Biochemist: The starting design is a nanobody against the sulfurtransferase TusA from Pseudomonadota.

Nanobody: QVQLQESGGGLVQPGGSLRLSCAASGFTISDAIMSWVRQAPGEGREWVSTILVDIGMPYYADSVKGRFTIARDNVKNTLYLLMDSLKSDDTAVYYCARDALLYEEYEYWGQGTQVTVSS

Target: MTTSILDISINHHLDTQGLICPEPVMMLHRTVRKADGGDIIEILATDPATTRDIPNFCRHLGHTLVHQETLNDAPTYRYLVKKKSA

This is the structural model for those sequences.
């Protein structure tokens, strides 16, 4: 059995489009601090620095970057982050 | 009362170094996201560096990467900015700030400390 990205329930939606470093990662940090373990956080961003910063955030803290994609508009980046279980 | 007090600025030659300090009171910096912001005469505010204090994860503006280091001392409840290889473009009043909720707005900041790099 394979879990599709389409089957993932999103617990938090974080829209950081139009914002630039450091604001997207600051908002992600605050959201993660308030989230429950295992929660899925969706982040939308337009700053290309997030393609480095969000994976590094997840790696340092032990969260899982479940999905990362580039949408074909301006471009917009979309991330699904799963907060590690306590 | 939340207070931030910057110090350590001064007059320095190009290529020189300074260490800025930001003493915090009324809150614990490890509960916050802390930033350095600067403002040159007649210009808007420019973000310099941010640290996620609880985990020690730093971020820098491209204009200062490799030259500046943000650091904290949780025991002294103090934020630092170590500035190396200073250039005339670094001349500004430097402010420390707590918990930026919007890109151009910071929740609290201090009175600033003047850094002047003269050629």

How does it sit?

Structural biologist: All the structures and binding outcomes here are computed predictions, not measurements. Numbering runs sequentially along each chain, without an antibody scheme.

The nanobody covers a mostly helical surface. Its CDR2 residues T50, L52, I55, M57 and Y59 lie across a patch including target P22, V25, M26, H29, F57 and L61. I33 in CDR1 meets target M26, H29 and R30, while framework W47 rests against target C21 and P22. CDR3 reaches target E23 and R30.

Biochemist: What does Y59A+Y103N do to this baseline?

Structural biologist: Binder Y59 lies against target V25 and D53, while Y103 in CDR3 only grazes target E23. The pair is expected to hurt badly. The mutant has no reliable placement, but alanine plausibly leaves a gap where the ring of Y59 sits.

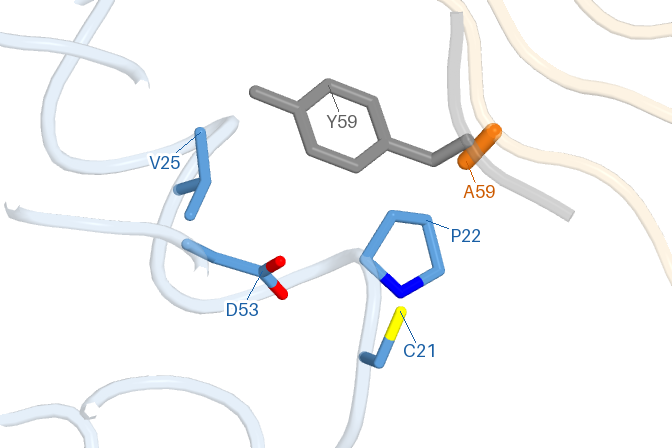
Binder Y59A beside target C21, P22, V25 and D53, with the old side chain gray, the new one orange and target residues blue. Throughout, dashed lines are the polar contacts of just the one model drawn; the text counts only contacts that most of the models share.

Biochemist: How about D31T+Y103H?

Structural biologist: Binder D31, in CDR1, has only a glancing contact with target R33, like Y103 with target E23. The modelled interaction stays about the same. T31 makes a backbone hydrogen bond to R33, and H103 touches target L19 and hydrogen-bonds to E23. However, binder D99 loses its salt bridge to target R30, which may cancel those gains.

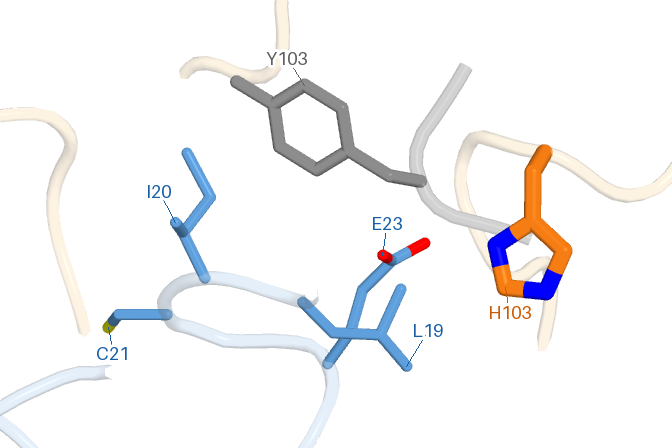
Binder Y103H with target L19, I20, C21 and E23.

Biochemist: And D54E+P58I+Y103H?

Structural biologist: In CDR2, D54 hydrogen-bonds to target H29 and P58 has no lasting contact; Y103 skims target E23. Little change is expected, so the baseline stays. H103 again bonds to E23, E54 trades its hydrogen bond for contact with target L61, and binder Y59 reaches target C21 and P22. Meanwhile, binder W47 loses C21, and L52 and M57 lose target F57. The exchanges seem to balance.

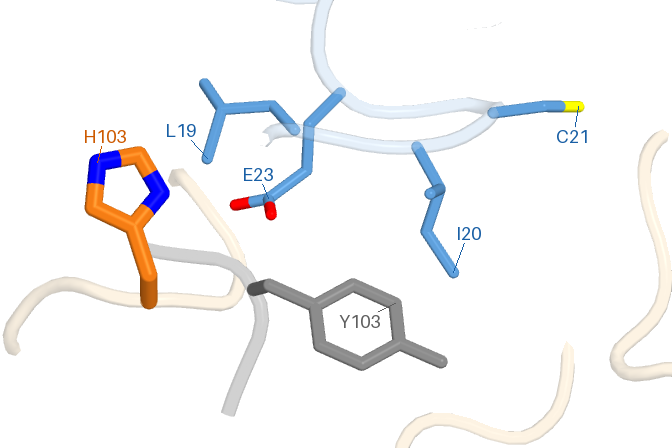
Binder Y103H near target L19, I20, C21 and E23.

Biochemist: What happens with Y59H+A100D+Y103H?

Structural biologist: Y59 covers target V25 and D53, A100 in CDR3 brushes target M26 and R30, and Y103 brushes target E23. The modelled interaction gets weaker. No dependable arrangement emerges, though histidine may cover less than Y59 does, and aspartate may sit poorly beside the nonpolar M26.

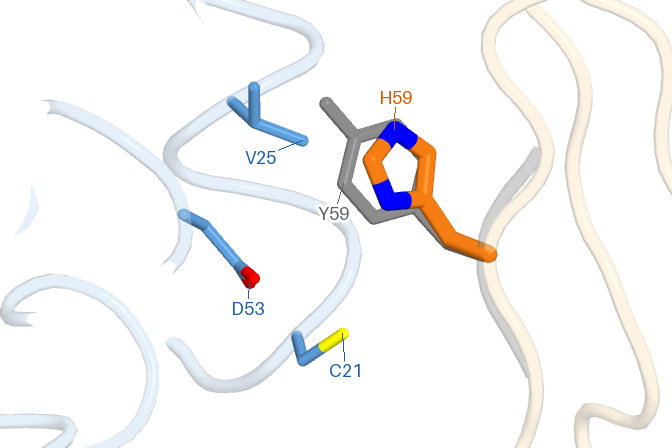
Binder Y59H, overlaid on the earlier design's pose, with target C21, V25 and D53.

Biochemist: What about T50Y+Y59I+Y103M?

Structural biologist: T50 nestles against target P22 and M26, Y59 meets target V25 and D53, and Y103 hardly reaches target E23. This combination is expected to hurt, and its contacts are uncertain. Tyrosine could crowd the space around threonine, while branched isoleucine cannot reproduce the flat face of Y59.

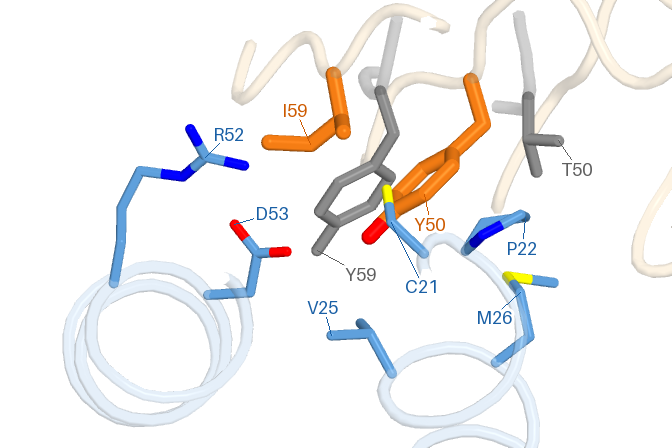
Binder Y59I+T50Y with target C21, P22, V25, M26, R52 and D53.

Biochemist: How does D31E+Y59N+D99I fare?

Structural biologist: D31 grazes target R33, Y59 rests on target V25 and D53, and D99 in CDR3 pairs with target R30. The modelled interaction gets much weaker, with no settled binding position. Since D31T+Y103H loses the same salt bridge without a net cost, the missing Y59 ring is the likelier cause.

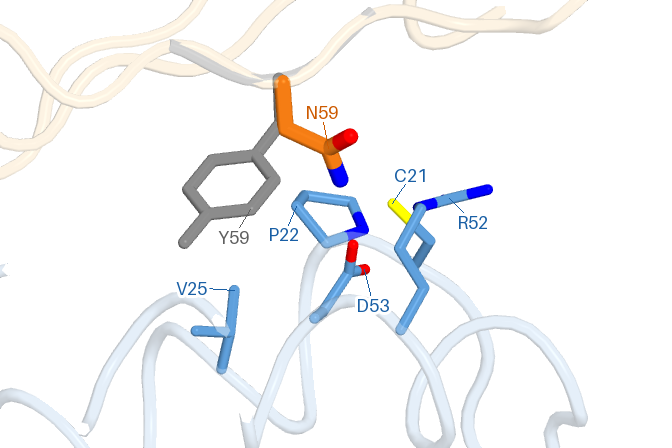
Binder Y59N, overlaid on the earlier pose, with target C21, P22, V25, R52 and D53.

Biochemist: And L52H+M57S?

Structural biologist: Both are in CDR2, where L52 contacts target H29 and F57, and M57 lies along target N56, F57 and H60. Together they are expected to hurt greatly. The new geometry is unclear, but two polar replacements probably strip hydrophobic cover from those aromatic rings.

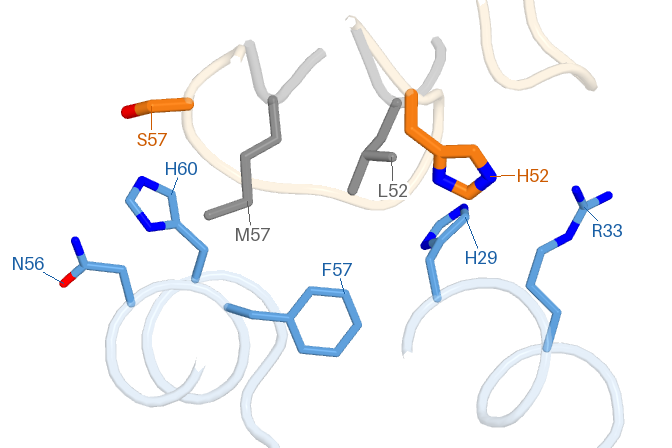
Binder M57S+L52H, overlaid on the earlier pose, with target H29, R33, N56, F57 and H60.

Biochemist: What comes of I33R+M57H?

Structural biologist: I33 sits among target M26, H29 and R30, and M57 beside target N56, F57 and H60. A far weaker interaction is predicted, without a trustworthy pose. Arginine would bring positive charge near R30, and histidine may fit less readily than flexible methionine.

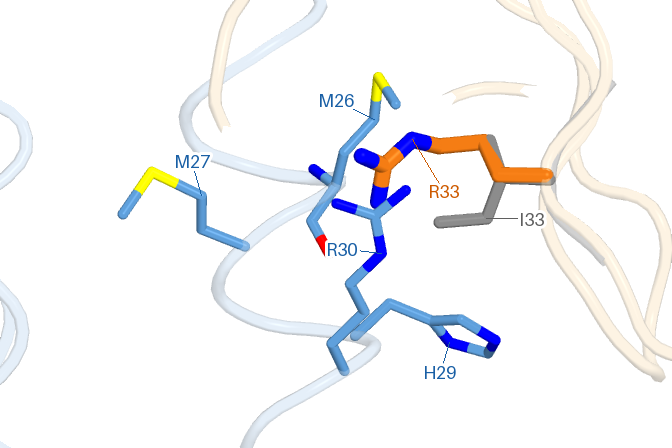
Binder I33R, overlaid on the earlier pose, with target M26, M27, H29 and R30.

Biochemist: What does L52Y+A100E do?

Structural biologist: L52 leans on target H29 and F57, while A100 lightly touches target M26 and R30. The modelled interaction weakens sharply. With the placement unresolved, I can only infer that tyrosine is too bulky there, or that an acid beside M26 is costly despite the nearby arginine.

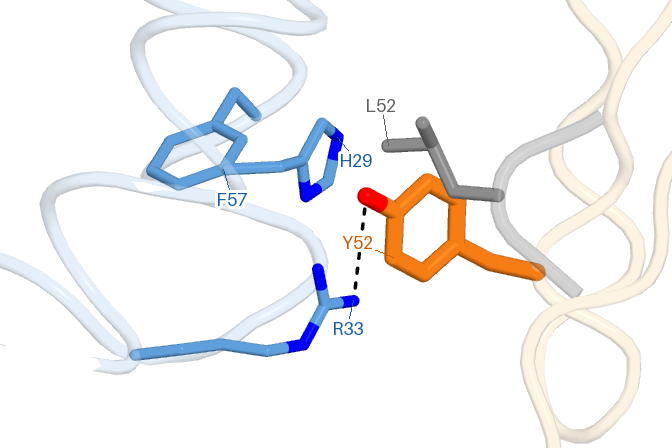
Binder L52Y with target H29, R33 and F57.

Biochemist: How about I33Y+M57V+L101W?

Structural biologist: I33 contacts target M26, H29 and R30; M57 contacts target N56, F57 and H60; and L101 in CDR3 rests against R30. These substitutions are expected to hurt severely, leaving no clear docking position. Two large rings may crowd the helix, while valine may lack methionine's reach.

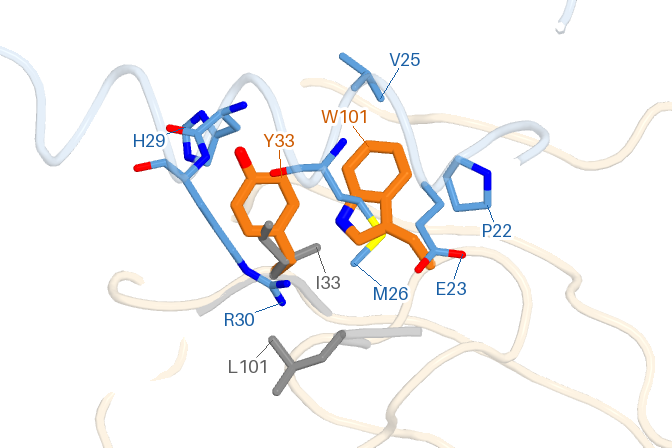
Binder I33Y+L101W, overlaid on the earlier pose, with target P22, E23, V25, M26, H29 and R30.

Biochemist: And I55L+L102G?

Structural biologist: I55 touches target H29 and L61, and L102 in CDR3 has a backbone hydrogen bond to target E23. The modelled interaction gets far weaker, and no contacts can be assigned reliably. Glycine may loosen CDR3, making it costlier to order, although leucine's different branching could also matter.

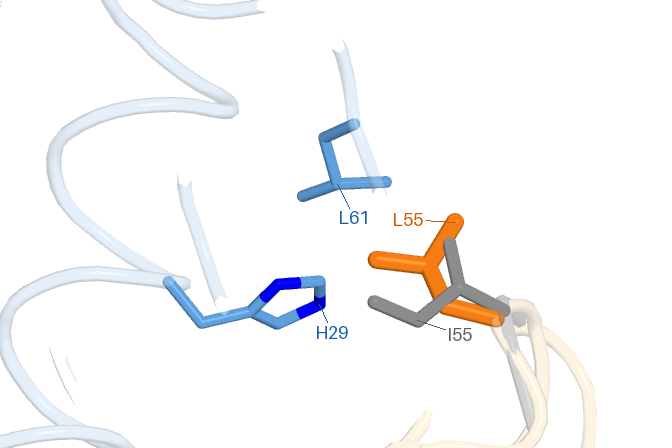
Binder I55L, overlaid on the earlier pose, with target H29 and L61.

Biochemist: What happens with I33L+D54I?

Structural biologist: I33 fits against target M26, H29 and R30, and D54 hydrogen-bonds to that same histidine. The pair is expected to hurt. The pose is uncertain, but isoleucine's side chain cannot make that bond, and position 33 may be sensitive to shape as well as hydrophobicity.

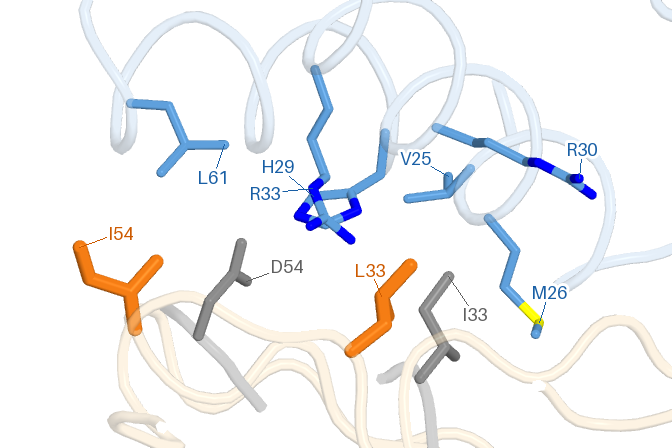
Binder I33L+D54I with target V25, M26, H29, R30, R33 and L61.

Biochemist: What about T50F+Y103F?

Structural biologist: T50 abuts target P22 and M26, while Y103 just skims target E23. The modelled interaction gets weaker, with no convincing placement. Both mutants with a ring at position 50 lose ground, suggesting limited room, though neither changes it alone.

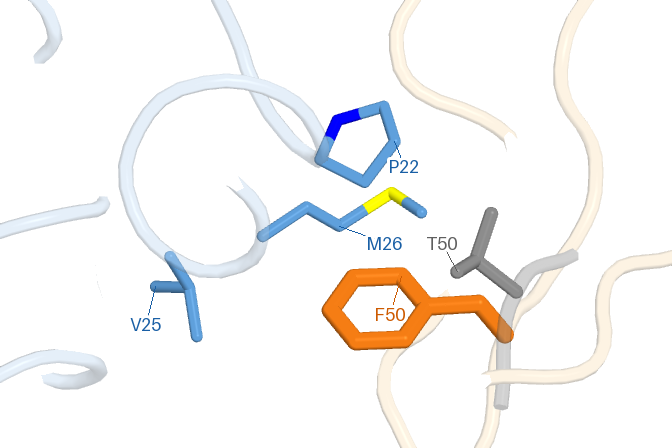
Binder T50F with target P22, V25 and M26.

Biochemist: How does L52Q+Y59W fare?

Structural biologist: L52 meets target H29 and F57, and Y59 meets target V25 and D53. This mutant is expected to hurt the interaction a great deal. Its contacts are unresolved; glutamine may be too polar for leucine's place, and tryptophan too large for tyrosine's.

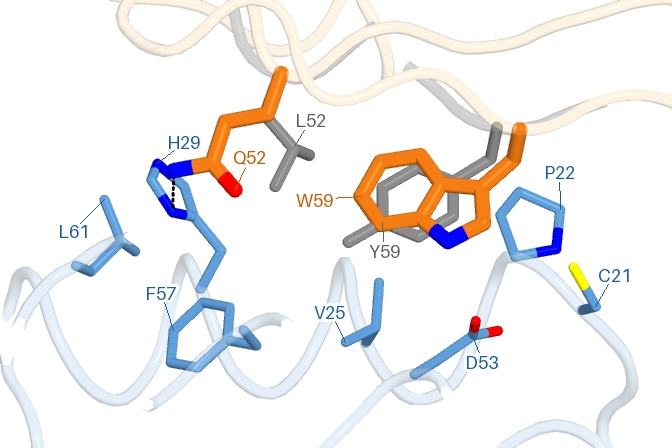
Binder Y59W+L52Q with target C21, P22, V25, H29, D53, F57 and L61.

Biochemist: And I55V+Y103H?

Structural biologist: I55 lies against target H29 and L61, and Y103 grazes target E23. The modelled interaction gets stronger, and this becomes the baseline. V55 keeps only L61. H103 settles against target L19 and E23, hydrogen-bonding to E23 through both side chain and backbone, while binder D99 loses its salt bridge to target R30. Histidine seems a suitable donor for the glutamate, but earlier mutants carrying it show no net gain, so it cannot take sole credit.

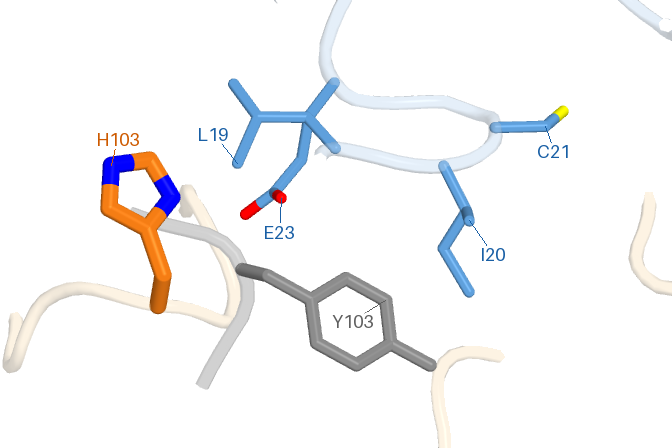
Binder Y103H beside target L19, I20, C21 and E23.

Biochemist: What does A100F+E104F do from there?

Structural biologist: Both are in CDR3, where A100 only brushes target M26 and R30, and E104 has no persistent partner. The pair is expected to help and joins the baseline. F100 lies across target M26, M27 and R30, with a backbone hydrogen bond to R30. F104 covers target I20, P22 and E23, with a backbone hydrogen bond to E23.

Binder V55 also regains target H29, and L102 reaches M27. In exchange, binder L101 leaves R30, and L102 and H103 each lose a hydrogen bond to E23. Burying more nonpolar surface probably outweighs those losses, which would also fit the poor showing of mutants with acids at position 100.

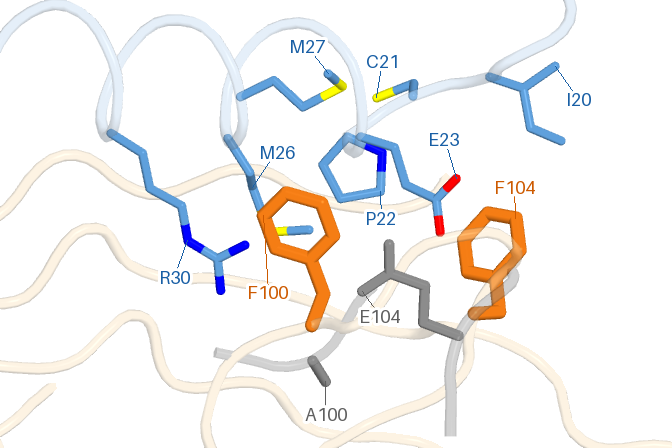
Binder A100F+E104F with target I20, C21, P22, E23, M26, M27 and R30.

Biochemist: How about P58M+D99F+L102E?

Structural biologist: P58 has no stable contact, D99 now scarcely reaches target R30, and L102 rests on target L19 and M27. The modelled interaction strengthens, so all three carry forward. The binder shifts: F99 meets target M26, E102 only grazes R30, and M58 still has no steady partner.

Binder L52 gains M26, and Y59 now touches and hydrogen-bonds to target H29. Binder I33 and D54 lose their contacts with H29, and L52 loses target F57. Better burial of M26 may explain the gain, but the contacts reveal no role for M58.

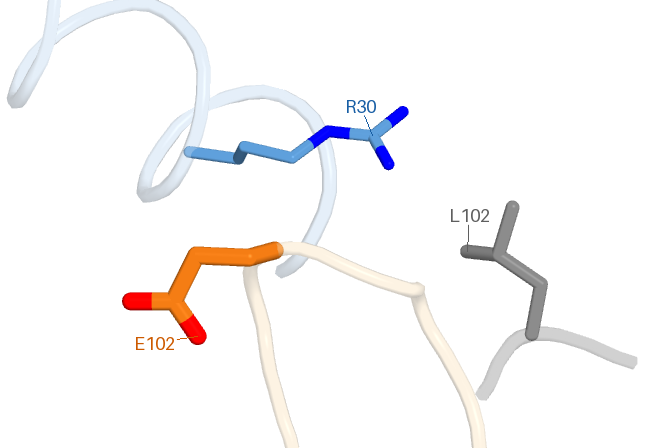
Binder L102E near target R30, with the old binder overlaid on the new pose.

Biochemist: And L101M+F104M?

Structural biologist: In the shifted pose, L101 contacts target M26, H29, R30 and R33, and F104 contacts target E23, M26, M27 and R30. The modelled interaction is essentially unchanged, and the baseline stays. M104 keeps the same partners, while M101 loses M26. Binder M101 and E102 gain backbone hydrogen bonds to R30, and framework K65 comes against target R52. Methionine appears to be an adequate hydrophobic substitute here.

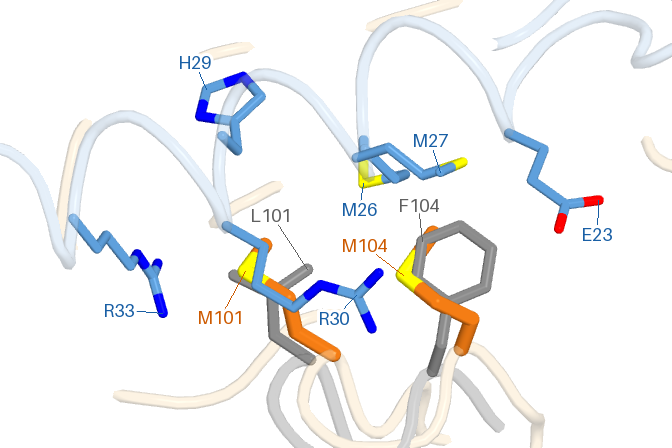
Binder L101M+F104M with target E23, M26, M27, H29, R30 and R33.

Biochemist: Which design comes out best overall?

Structural biologist: The one carrying I55V+P58M+D99F+A100F+L102E+Y103H+E104F. Its predicted interaction is far stronger than the starting design's, and its interface is modelled with confidence.

Its sequence is: QVQLQESGGGLVQPGGSLRLSCAASGFTISDAIMSWVRQAPGEGREWVSTILVDVGMMYYADSVKGRFTIARDNVKNTLYLLMDSLKSDDTAVYYCARFFLEHFEYEYWGQGTQVTVSS

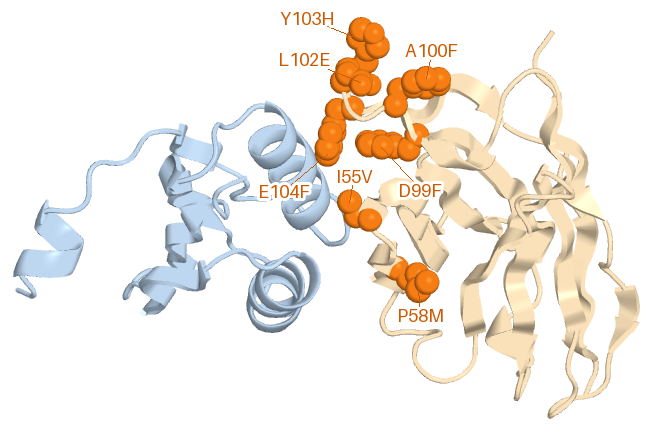
The whole final complex, with the target pale blue, the binder pale orange and side chains that differ from the start as orange spheres.

Biochemist: What does this target want from a binder?

Structural biologist: The predictions favor hydrophobic cover around target M26, supplied by binder I33, T50, L52, F99, L101 and F104. In CDR3, they favor combinations with phenylalanine at 99, 100 and 104 and histidine at 103, although F100 and H103 are not among the final pose's main contacts. Methionines at 101 and 104 are tolerated.

Around that center, they favor keeping binder Y59 against target V25, H29 and D53, nonpolar V55 and M57 near target H60 and L61, and W47 against target C21 and P22. Binder D54 and D62 add salt bridges to target R33 and R52, respectively, whereas one to target R30 appears dispensable.

They disfavor mutants that replace binder I33, L52, M57 or Y59, or put a ring at 50, an acid at 100 or glycine at 102. Because every mutant combines substitutions, each of these preferences remains an inference.